The target is ribosomal protein S18 acetylase RimI, from Sporolactobacillus.

Target sequence: MNIRAAKPSDLTQILTILNEVSRDLQEKGVNQWNYPWDQEPIEDALKQNQAFMLTLGNHVIGTFFISEIDAISTCVIKPQSLYLNKIALLPEYQGKNYGSEIMKFALLYAEKQHKPAYLDCWAGNDRLKTFYKTHGFDYLGDYPEANYSISVFRGKS

Starting minibinder sequence: MTRIEELREEYAELMEEAFAVARNLESAEDRRILAALNREMYAINEEIKALGGDPSKNLPAELQYFLSDGPLTPAQLAAYRRRQQ

The two are predicted to dock like this:
Amino acid sequence: MNIRAAKPSDLTQILTILNEVSRDLQEKGVNQWNYPWDQEPIEDALKQNQAFMLTLGNHVIGTFFISEIDAISTCVIKPQSLYLNKIALLPEYQGKNYGSEIMKFALLYAEKQHKPAYLDCWAGNDRLKTFYKTHGFDYLGDYPEANYSISVFRGKS
Amino acid sequence: MTRIEELREEYAELMEEAFAVARNLESAEDRRILAALNREMYAINEEIKALGGDPSKNLPAELQYFLSDGPLTPAQLAAYRRRQQ
Repeated sequence: MNIRAAKPSDLTQILTILNEVSRDLQEKGVNQWNYPWDQEPIEDALKQNQAFMLTLGNHVIGTFFISEIDAISTCVIKPQSLYLNKIALLPEYQGKNYGSEIMKFALLYAEKQHKPAYLDCWAGNDRLKTFYKTHGFDYLGDYPEANYSISVFRGKS
Repeated sequence: MTRIEELREEYAELMEEAFAVARNLESAEDRRILAALNREMYAINEEIKALGGDPSKNLPAELQYFLSDGPLTPAQLAAYRRRQQ
């Protein structure tokens, strides 16, 4: 397994992965993401070197993004901190510890940038909250996000 | 009032505004407002640290009491505001 920065030529494949994972989640009753994904924001993130690909040989099995963020709800953060988001593994590759590799990569990436790294999830997702706590992230609390709450985590430094 | 006390009052006012925006977060403009409020509150935290203070004490004592592992949830904030009549 390898993680590489995505190139602009990866745009169609990233959108395909995001749409497939989003559809699979909705079929399982999880309305985390709407689809289809808009192309322009993904293309913009690619131009900013914010997208990453997980590969097995020449086969892409997932994608994730590390962007800059200036606010996460009412959780006060250092402006222009790193934000790990849009973590998508193709369904047949879920539950095989590739998420652990993404966490390791993101923490090392943040260390090299000398920036804090953040992520969040729905406050009711106890499994994912436990996963982040056991993979190098500190739980900071629950914060409002429109009509629900999110749990915010920061990478240990 | 000391300078640190003045900064904590300003922080509390900004935080209440930030909660209002976050609970009605719908647009890119709402996100820009949150970013601006975050920048102001972050700068206050840095100034308090430079003065030898502790930014973790910026929230009113009643709000700090409700925080076991982080800031208040929307339900907790609503309860806090009802008590401030």

Every structure and every change in binding here comes from computation, and none has been measured.

## Trial 1: Leu25Val

We begin with Leu25Val, and predicted binding is sharply reduced. In the starting design, which is our parent, this binder loop residue only grazes the target's Glu145 and Ala146. With valine, the model cannot place the binder reliably. Such light contacts do not explain so large a drop, and we keep the parent.

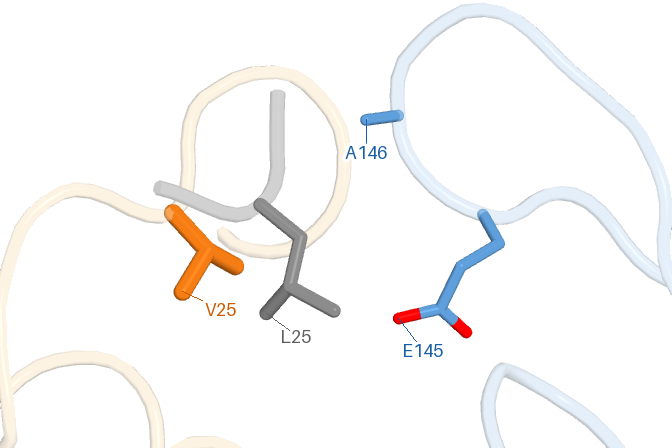
Leu25Val laid onto the parent's pose near Glu145 and Ala146, with the old side chain gray, the new one orange and the target's residues blue. The close-ups each come from a single predicted structure, whose polar contacts are dashed; some don't hold up in repeat predictions, and the text doesn't count them.

## Trial 2: Lys57Gly

Lys57Gly makes the design far less likely to bind, by the model. The lysine sits in a binder loop with no lasting hold on the target, yet the variant has no dependable pose. Glycine frees the backbone, so it may loosen the binder's own fold. The parent stays.

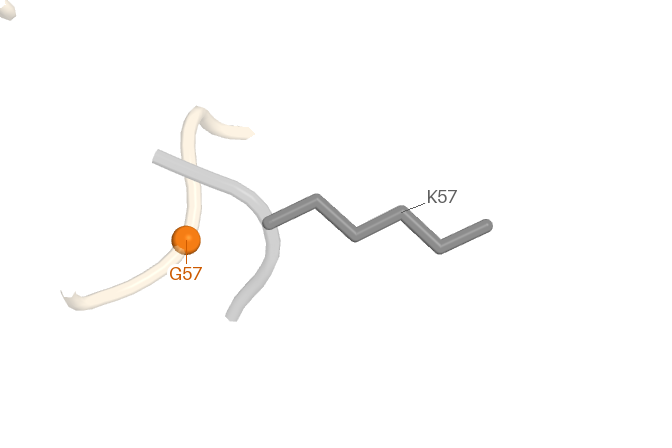
Lys57Gly laid onto the parent's pose, with no target residue close enough to draw.

## Trial 3: Glu26Gln

With Glu26Gln, predicted binding is improved. Neither side chain at this loop position keeps in touch with the target, though the binder settles differently. Removing a negative charge could suit a site that carries acidic residues, but no direct contact accounts for the gain. This variant becomes the parent.

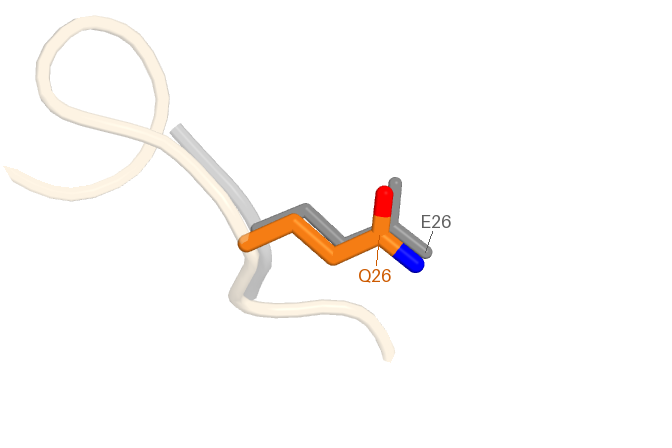
Glu26Gln, with no target residue close enough to draw.

## Trial 4: Arg23Glu

Arg23Glu is expected to hurt a great deal. Arg23, in the binder's first helix, rests against the target's Pro144, and with glutamate the placement becomes uncertain. The shorter side chain probably covers the proline less well, and it brings negative charge toward a strand bearing the target's Asp142 and Glu145. We keep arginine.

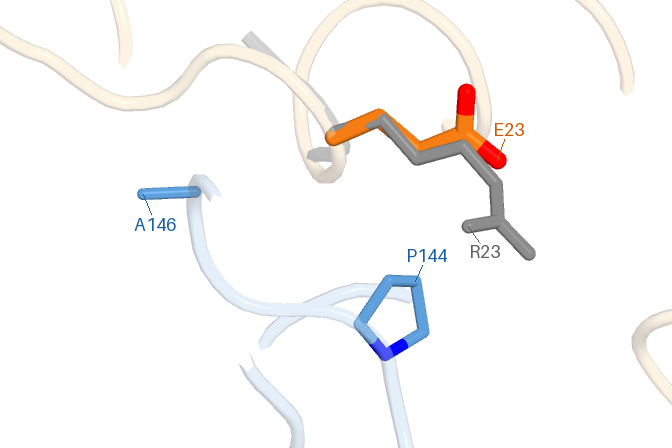
Arg23Glu beside the target's Pro144 and Ala146.

## Trial 5: Leu34Val

Predicted binding falls steeply with Leu34Val. In the parent, this leucine of the second helix just brushes the target's Ala71 and Ser73, while the valine variant finds no convincing pose. Leucine's particular shape may help seat the helix, although those faint contacts say little. The replacement is dropped.

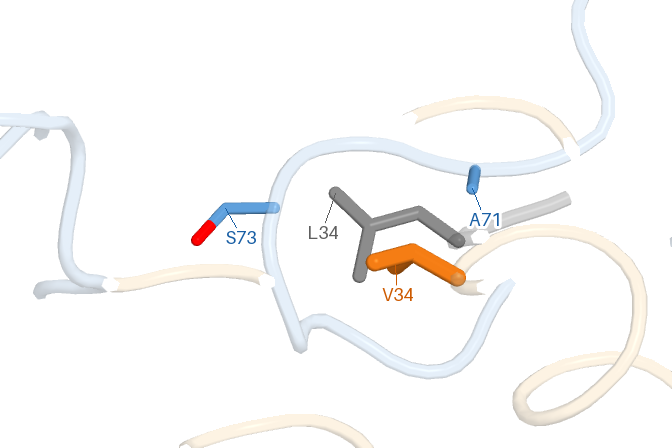
Leu34Val beside the target's Ala71 and Ser73.

## Trial 6: Asp69Pro

Asp69Pro leaves the design less likely to bind, by the model. The binder's Asp69 lies in a loop, at the fringe of the target's Asp142. Proline loses that touch, and the binder moves. Separating two acids should cost little, so proline's constraint on the backbone is the likelier cause. The parent stands.

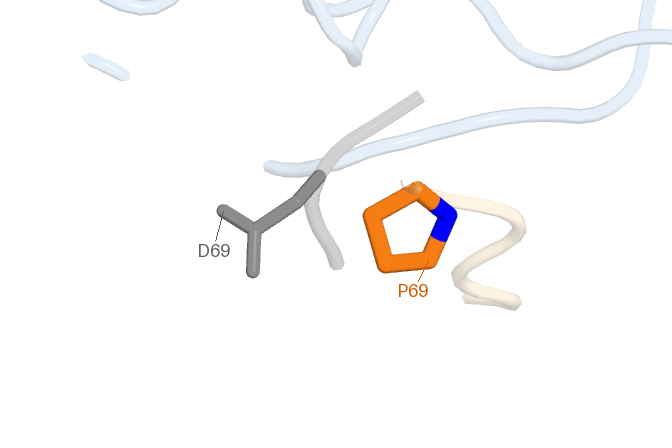
Asp69Pro, with the old binder laid onto the new pose and no target residue close enough to draw.

## Trial 7: Ala22Glu

For Ala22Glu, predicted binding is greatly reduced. Ala22, in the first helix, sits against the target's Pro144 and makes a backbone-to-backbone hydrogen bond with its Ala146. With glutamate, no reliable complex emerges. Backbones must come close to bond this way, and a longer, charged side chain probably prevents that approach. Alanine stays.

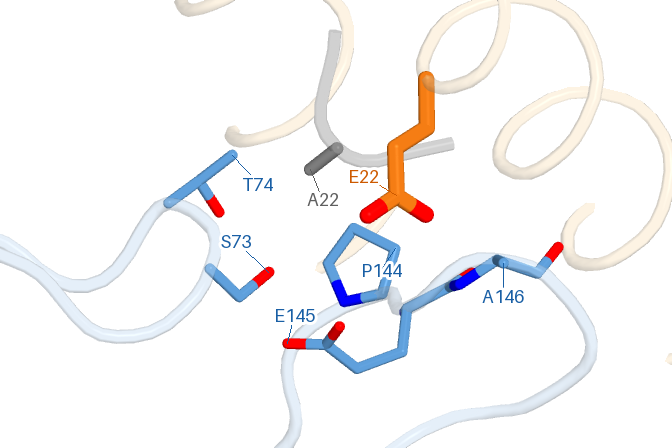
Ala22Glu among the target's Ser73, Thr74, Pro144, Glu145 and Ala146.

## Trial 8: Ala35Tyr

The model finds Ala35Tyr much less likely to bind. The alanine's methyl group projects from the second helix onto the target's Asp70. With tyrosine there, the binder has no settled position, which suggests too little room for an aromatic ring. We leave the parent as it is.

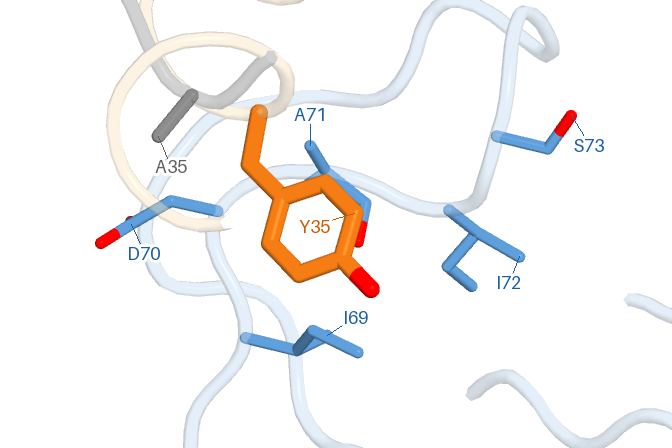
Ala35Tyr laid onto the parent's pose, beside the target's Ile69, Asp70, Ala71, Ile72 and Ser73.

## Trial 9: Ala35Leu

At the same position, Ala35Leu is expected to hurt badly. Leucine keeps alanine's contact with the target's Asp70 and reaches Ala71 as well. But the binder shifts: its Leu25 gains the target's Ala146, while its Arg39 comes off the target's Pro79. Leucine's length may push the helix out of its preferred seat, so touching more at one position need not help. It is not kept.

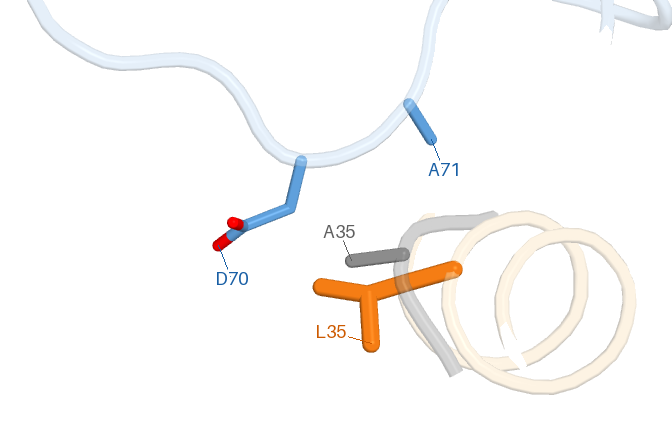
Ala35Leu beside the target's Asp70 and Ala71.

## Trial 10: Leu34Phe

With Leu34Phe, the predicted loss of binding is large. Leucine's light touch on the target's Ala71 and Ser73 gives way to a complex the model cannot pin down. A smaller and a larger hydrophobic residue have now both fared poorly here, so shape seems to matter more than greasiness alone. Leucine remains.

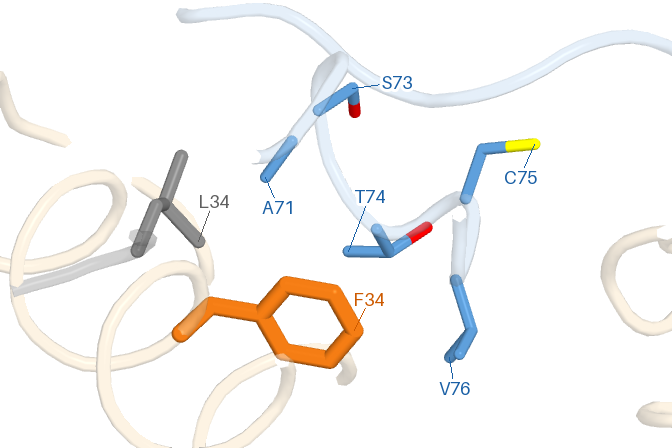
Leu34Phe beside the target's Ala71, Ser73, Thr74, Cys75 and Val76.

## Trial 11: Ala35Asp

Ala35Asp strongly reduces predicted binding. Where alanine lies against the target's Asp70, the replacement would put one carboxylate next to another, and the variant has no trustworthy pose. Aspartate is fairly small, so charge repulsion is a more plausible explanation than bulk. We stay with the parent.

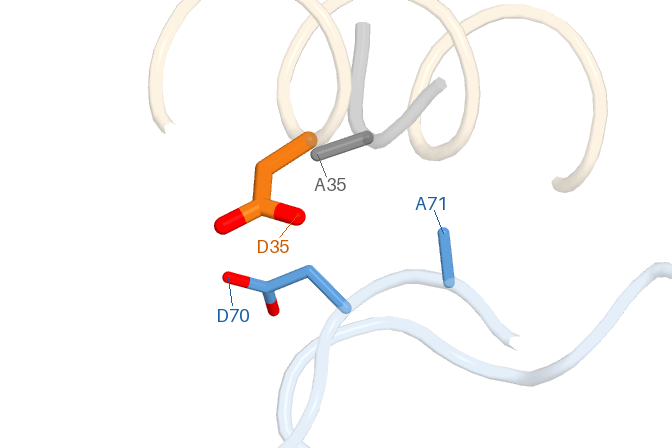
Ala35Asp laid onto the parent's pose, beside the target's Asp70 and Ala71.

## Trial 12: Leu25Val

Leu25Val returns, now on the parent carrying Gln26, and predicted binding is about unchanged. Here leucine rests on the target's Glu145, while valine, in a shifted pose, meets both Glu145 and Ala146. Compare that with the steep drop in trial 1. The neighboring glutamine may make this loop more forgiving, or the starting pose may simply have been fragile. Without a gain, we keep leucine.

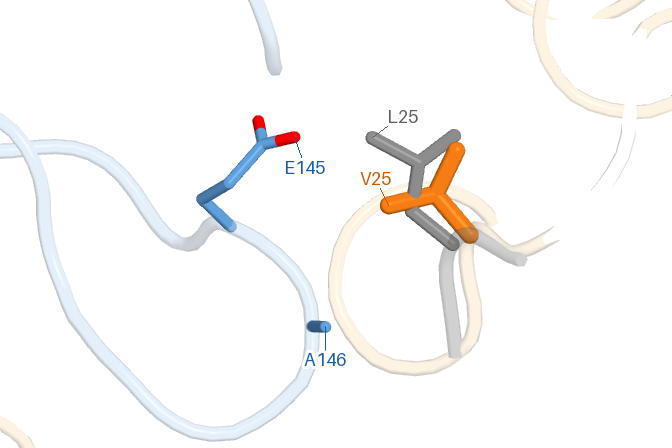
Leu25Val beside the target's Glu145 and Ala146.

## Trial 13: Tyr42Gln

By the model, Tyr42Gln makes binding far less likely. From the second helix, the tyrosine spreads across the target's Val76, Ile77, Lys78 and Pro79. Once it becomes glutamine, the binder can no longer be placed with confidence. A broad ring suits this largely nonpolar stretch of loop, and a slim polar side chain presumably cannot cover it. Tyrosine stays.

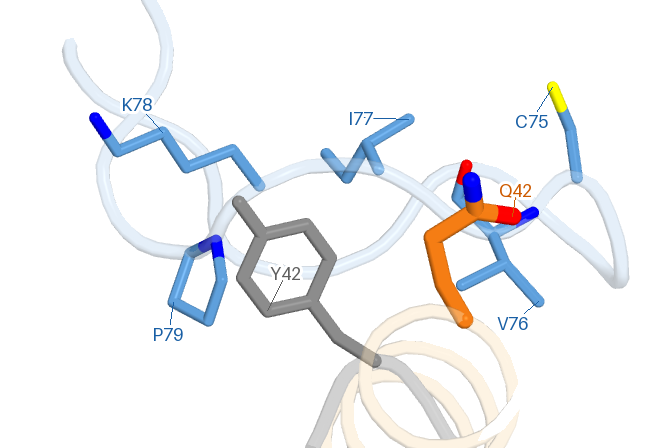
Tyr42Gln laid onto the parent's pose, along the target's Cys75, Val76, Ile77, Lys78 and Pro79.

## Trial 14: Ala18Leu

Ala18Leu makes little difference to predicted binding. In the first helix, alanine hardly reaches the target's Thr74, whereas leucine presses against it. As the binder shifts, its Ala22 trades the target's Pro144 for Ser73, and its Leu34 settles on the target's Ala71. Meanwhile the binder's Met15 and Tyr42 let go of the target's Thr74 and Val76, respectively. Gains and losses appear to cancel, and the parent stands.

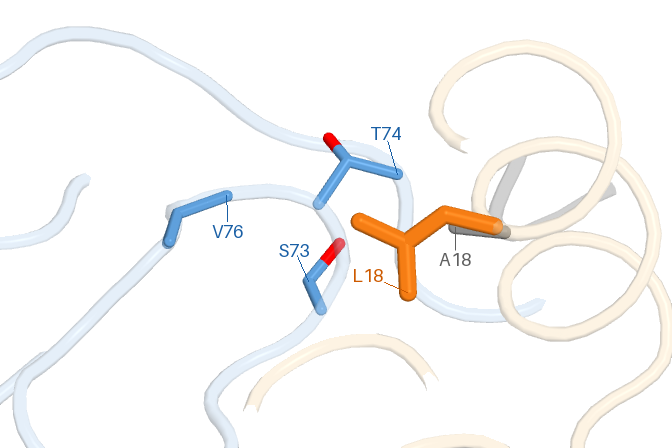
Ala18Leu beside the target's Ser73, Thr74 and Val76.

## Trial 15: Ala35Val

Ala35Val is expected to help. Like alanine, valine lies against the target's Asp70, but the pose adjusts and distant contacts appear. The binder's Phe66 meets the target's Asp142, and its Leu72 meets the target's Trp122 and Tyr148. Valine seems to add just enough uncharged bulk, without the reach of leucine or tyrosine, to bring another part of the binder onto the target. This is the new parent.

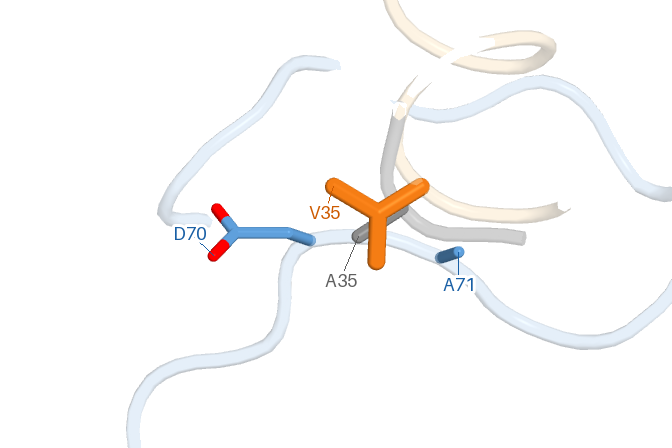
Ala35Val beside the target's Asp70 and Ala71.

## Trial 16: Leu67Val

Predicted binding holds roughly level with Leu67Val. Both side chains only skim the target's Asp142 and Ser149 from a binder loop. The neighboring Phe66 loses its contact with the target's Asp142 at no evident cost, suggesting that this contact is not essential. We keep the parent.

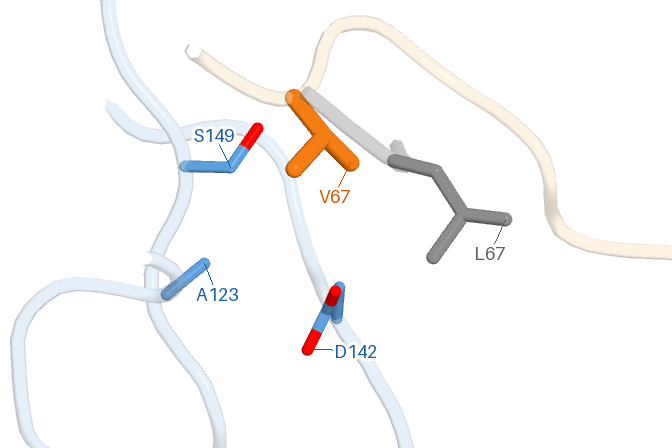
Leu67Val near the target's Ala123, Asp142 and Ser149.

## Trial 17: Leu67Phe

Leu67Phe is expected neither to help nor to hurt appreciably. The ring makes the same glancing contact with the target's Asp142 and Ser149 as leucine does. This position probably lies at the rim of the interface, where the size of a hydrophobic side chain matters little. Leucine stays.

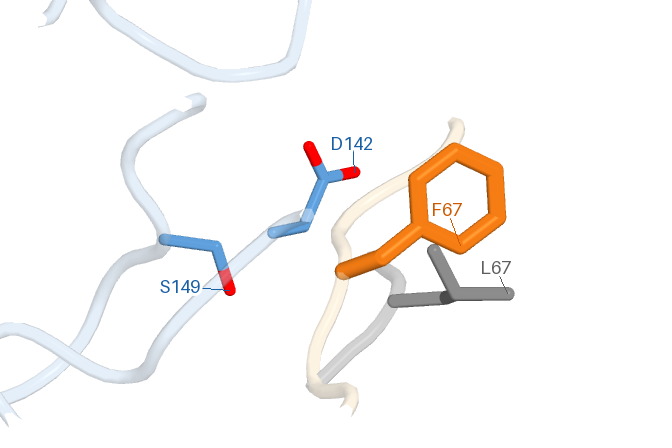
Leu67Phe near the target's Asp142 and Ser149.

## Trial 18: Tyr80Phe

With Tyr80Phe, the design is about as likely to bind as its parent, by the model. Tyr80, in the fourth helix, nestles against the target's Gln32, Trp122 and Tyr148, while phenylalanine makes no lasting contact. The binder moves, its Phe66 leaves the target's Asp142, and its Leu72 leaves the target's Trp122 and Tyr148. The contacts do not explain why so much change costs so little, though this region may be secondary. We retain tyrosine.

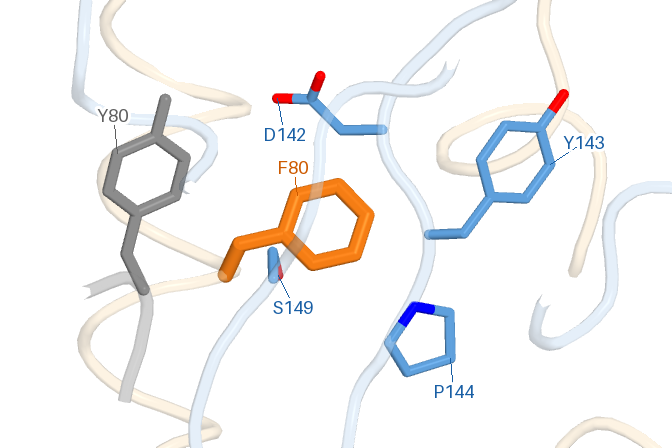
Tyr80Phe, with the old binder laid onto the new pose, near the target's Asp142, Tyr143, Pro144 and Ser149.

## What the target asks for

The best design comes from trial 15 and carries Glu26Gln + Ala35Val. The model places it confidently and finds it far more likely to bind than the starting design.

Final sequence: MTRIEELREEYAELMEEAFAVARNLQSAEDRRILVALNREMYAINEEIKALGGDPSKNLPAELQYFLSDGPLTPAQLAAYRRRQQ

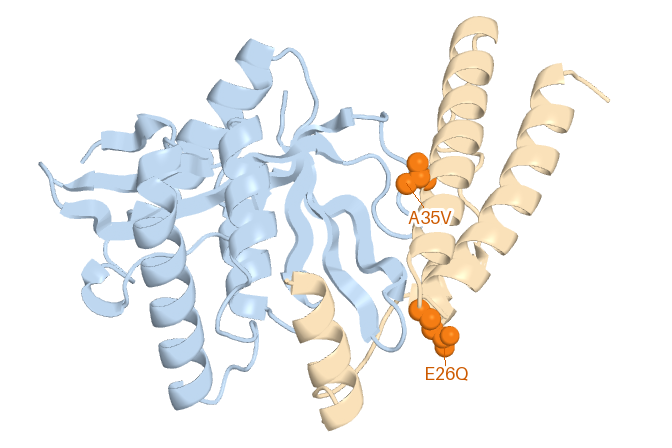
The whole final complex, with the target pale blue, the binder pale orange and the side chains that differ from the start as orange spheres.

The predictions favor a binder whose first two helices fit closely against the target's loop from Asp70 to Pro79 and its segment from Pro144 to Ala146. They favor a broad aromatic ring at binder position 42, a small alanine at 22 beside the backbone hydrogen bond, arginine at 23 and leucine at 34. At 35 they prefer compact, uncharged valine, and at 26, away from direct contact, glutamine over glutamate.

Other modelled contacts persist from the start but are untested by replacement. The binder's Tyr11, Met15, Phe19 and Met41 supply hydrophobic cover for the target's Thr74, Val76 and Pro144. Its Asn38 hydrogen-bonds to the backbone of the target's Asp70 and Ile77, and its Arg31 forms a salt bridge with the target's Glu145.

The final model also engages the binder's fourth helix. Its Tyr80 joins the loop residue Leu72 on the target's Trp122 and Tyr148, its Gln76 and Arg81 hydrogen-bond to the target's Asn147 and Asn31, respectively, and its Arg83 pairs with the target's Glu145. Trial 18 cautions against leaning heavily on that aromatic patch, and binder positions 18 and 67 also tolerate the hydrophobic replacements tried.

The predictions argue against acidic side chains at binder positions 22, 23 and 35, long or bulky ones at 35, resizing the leucine at 34 and giving up the ring at 42. They also disfavor glycine at 57 and proline at 69, where the binder's own shape may be at stake.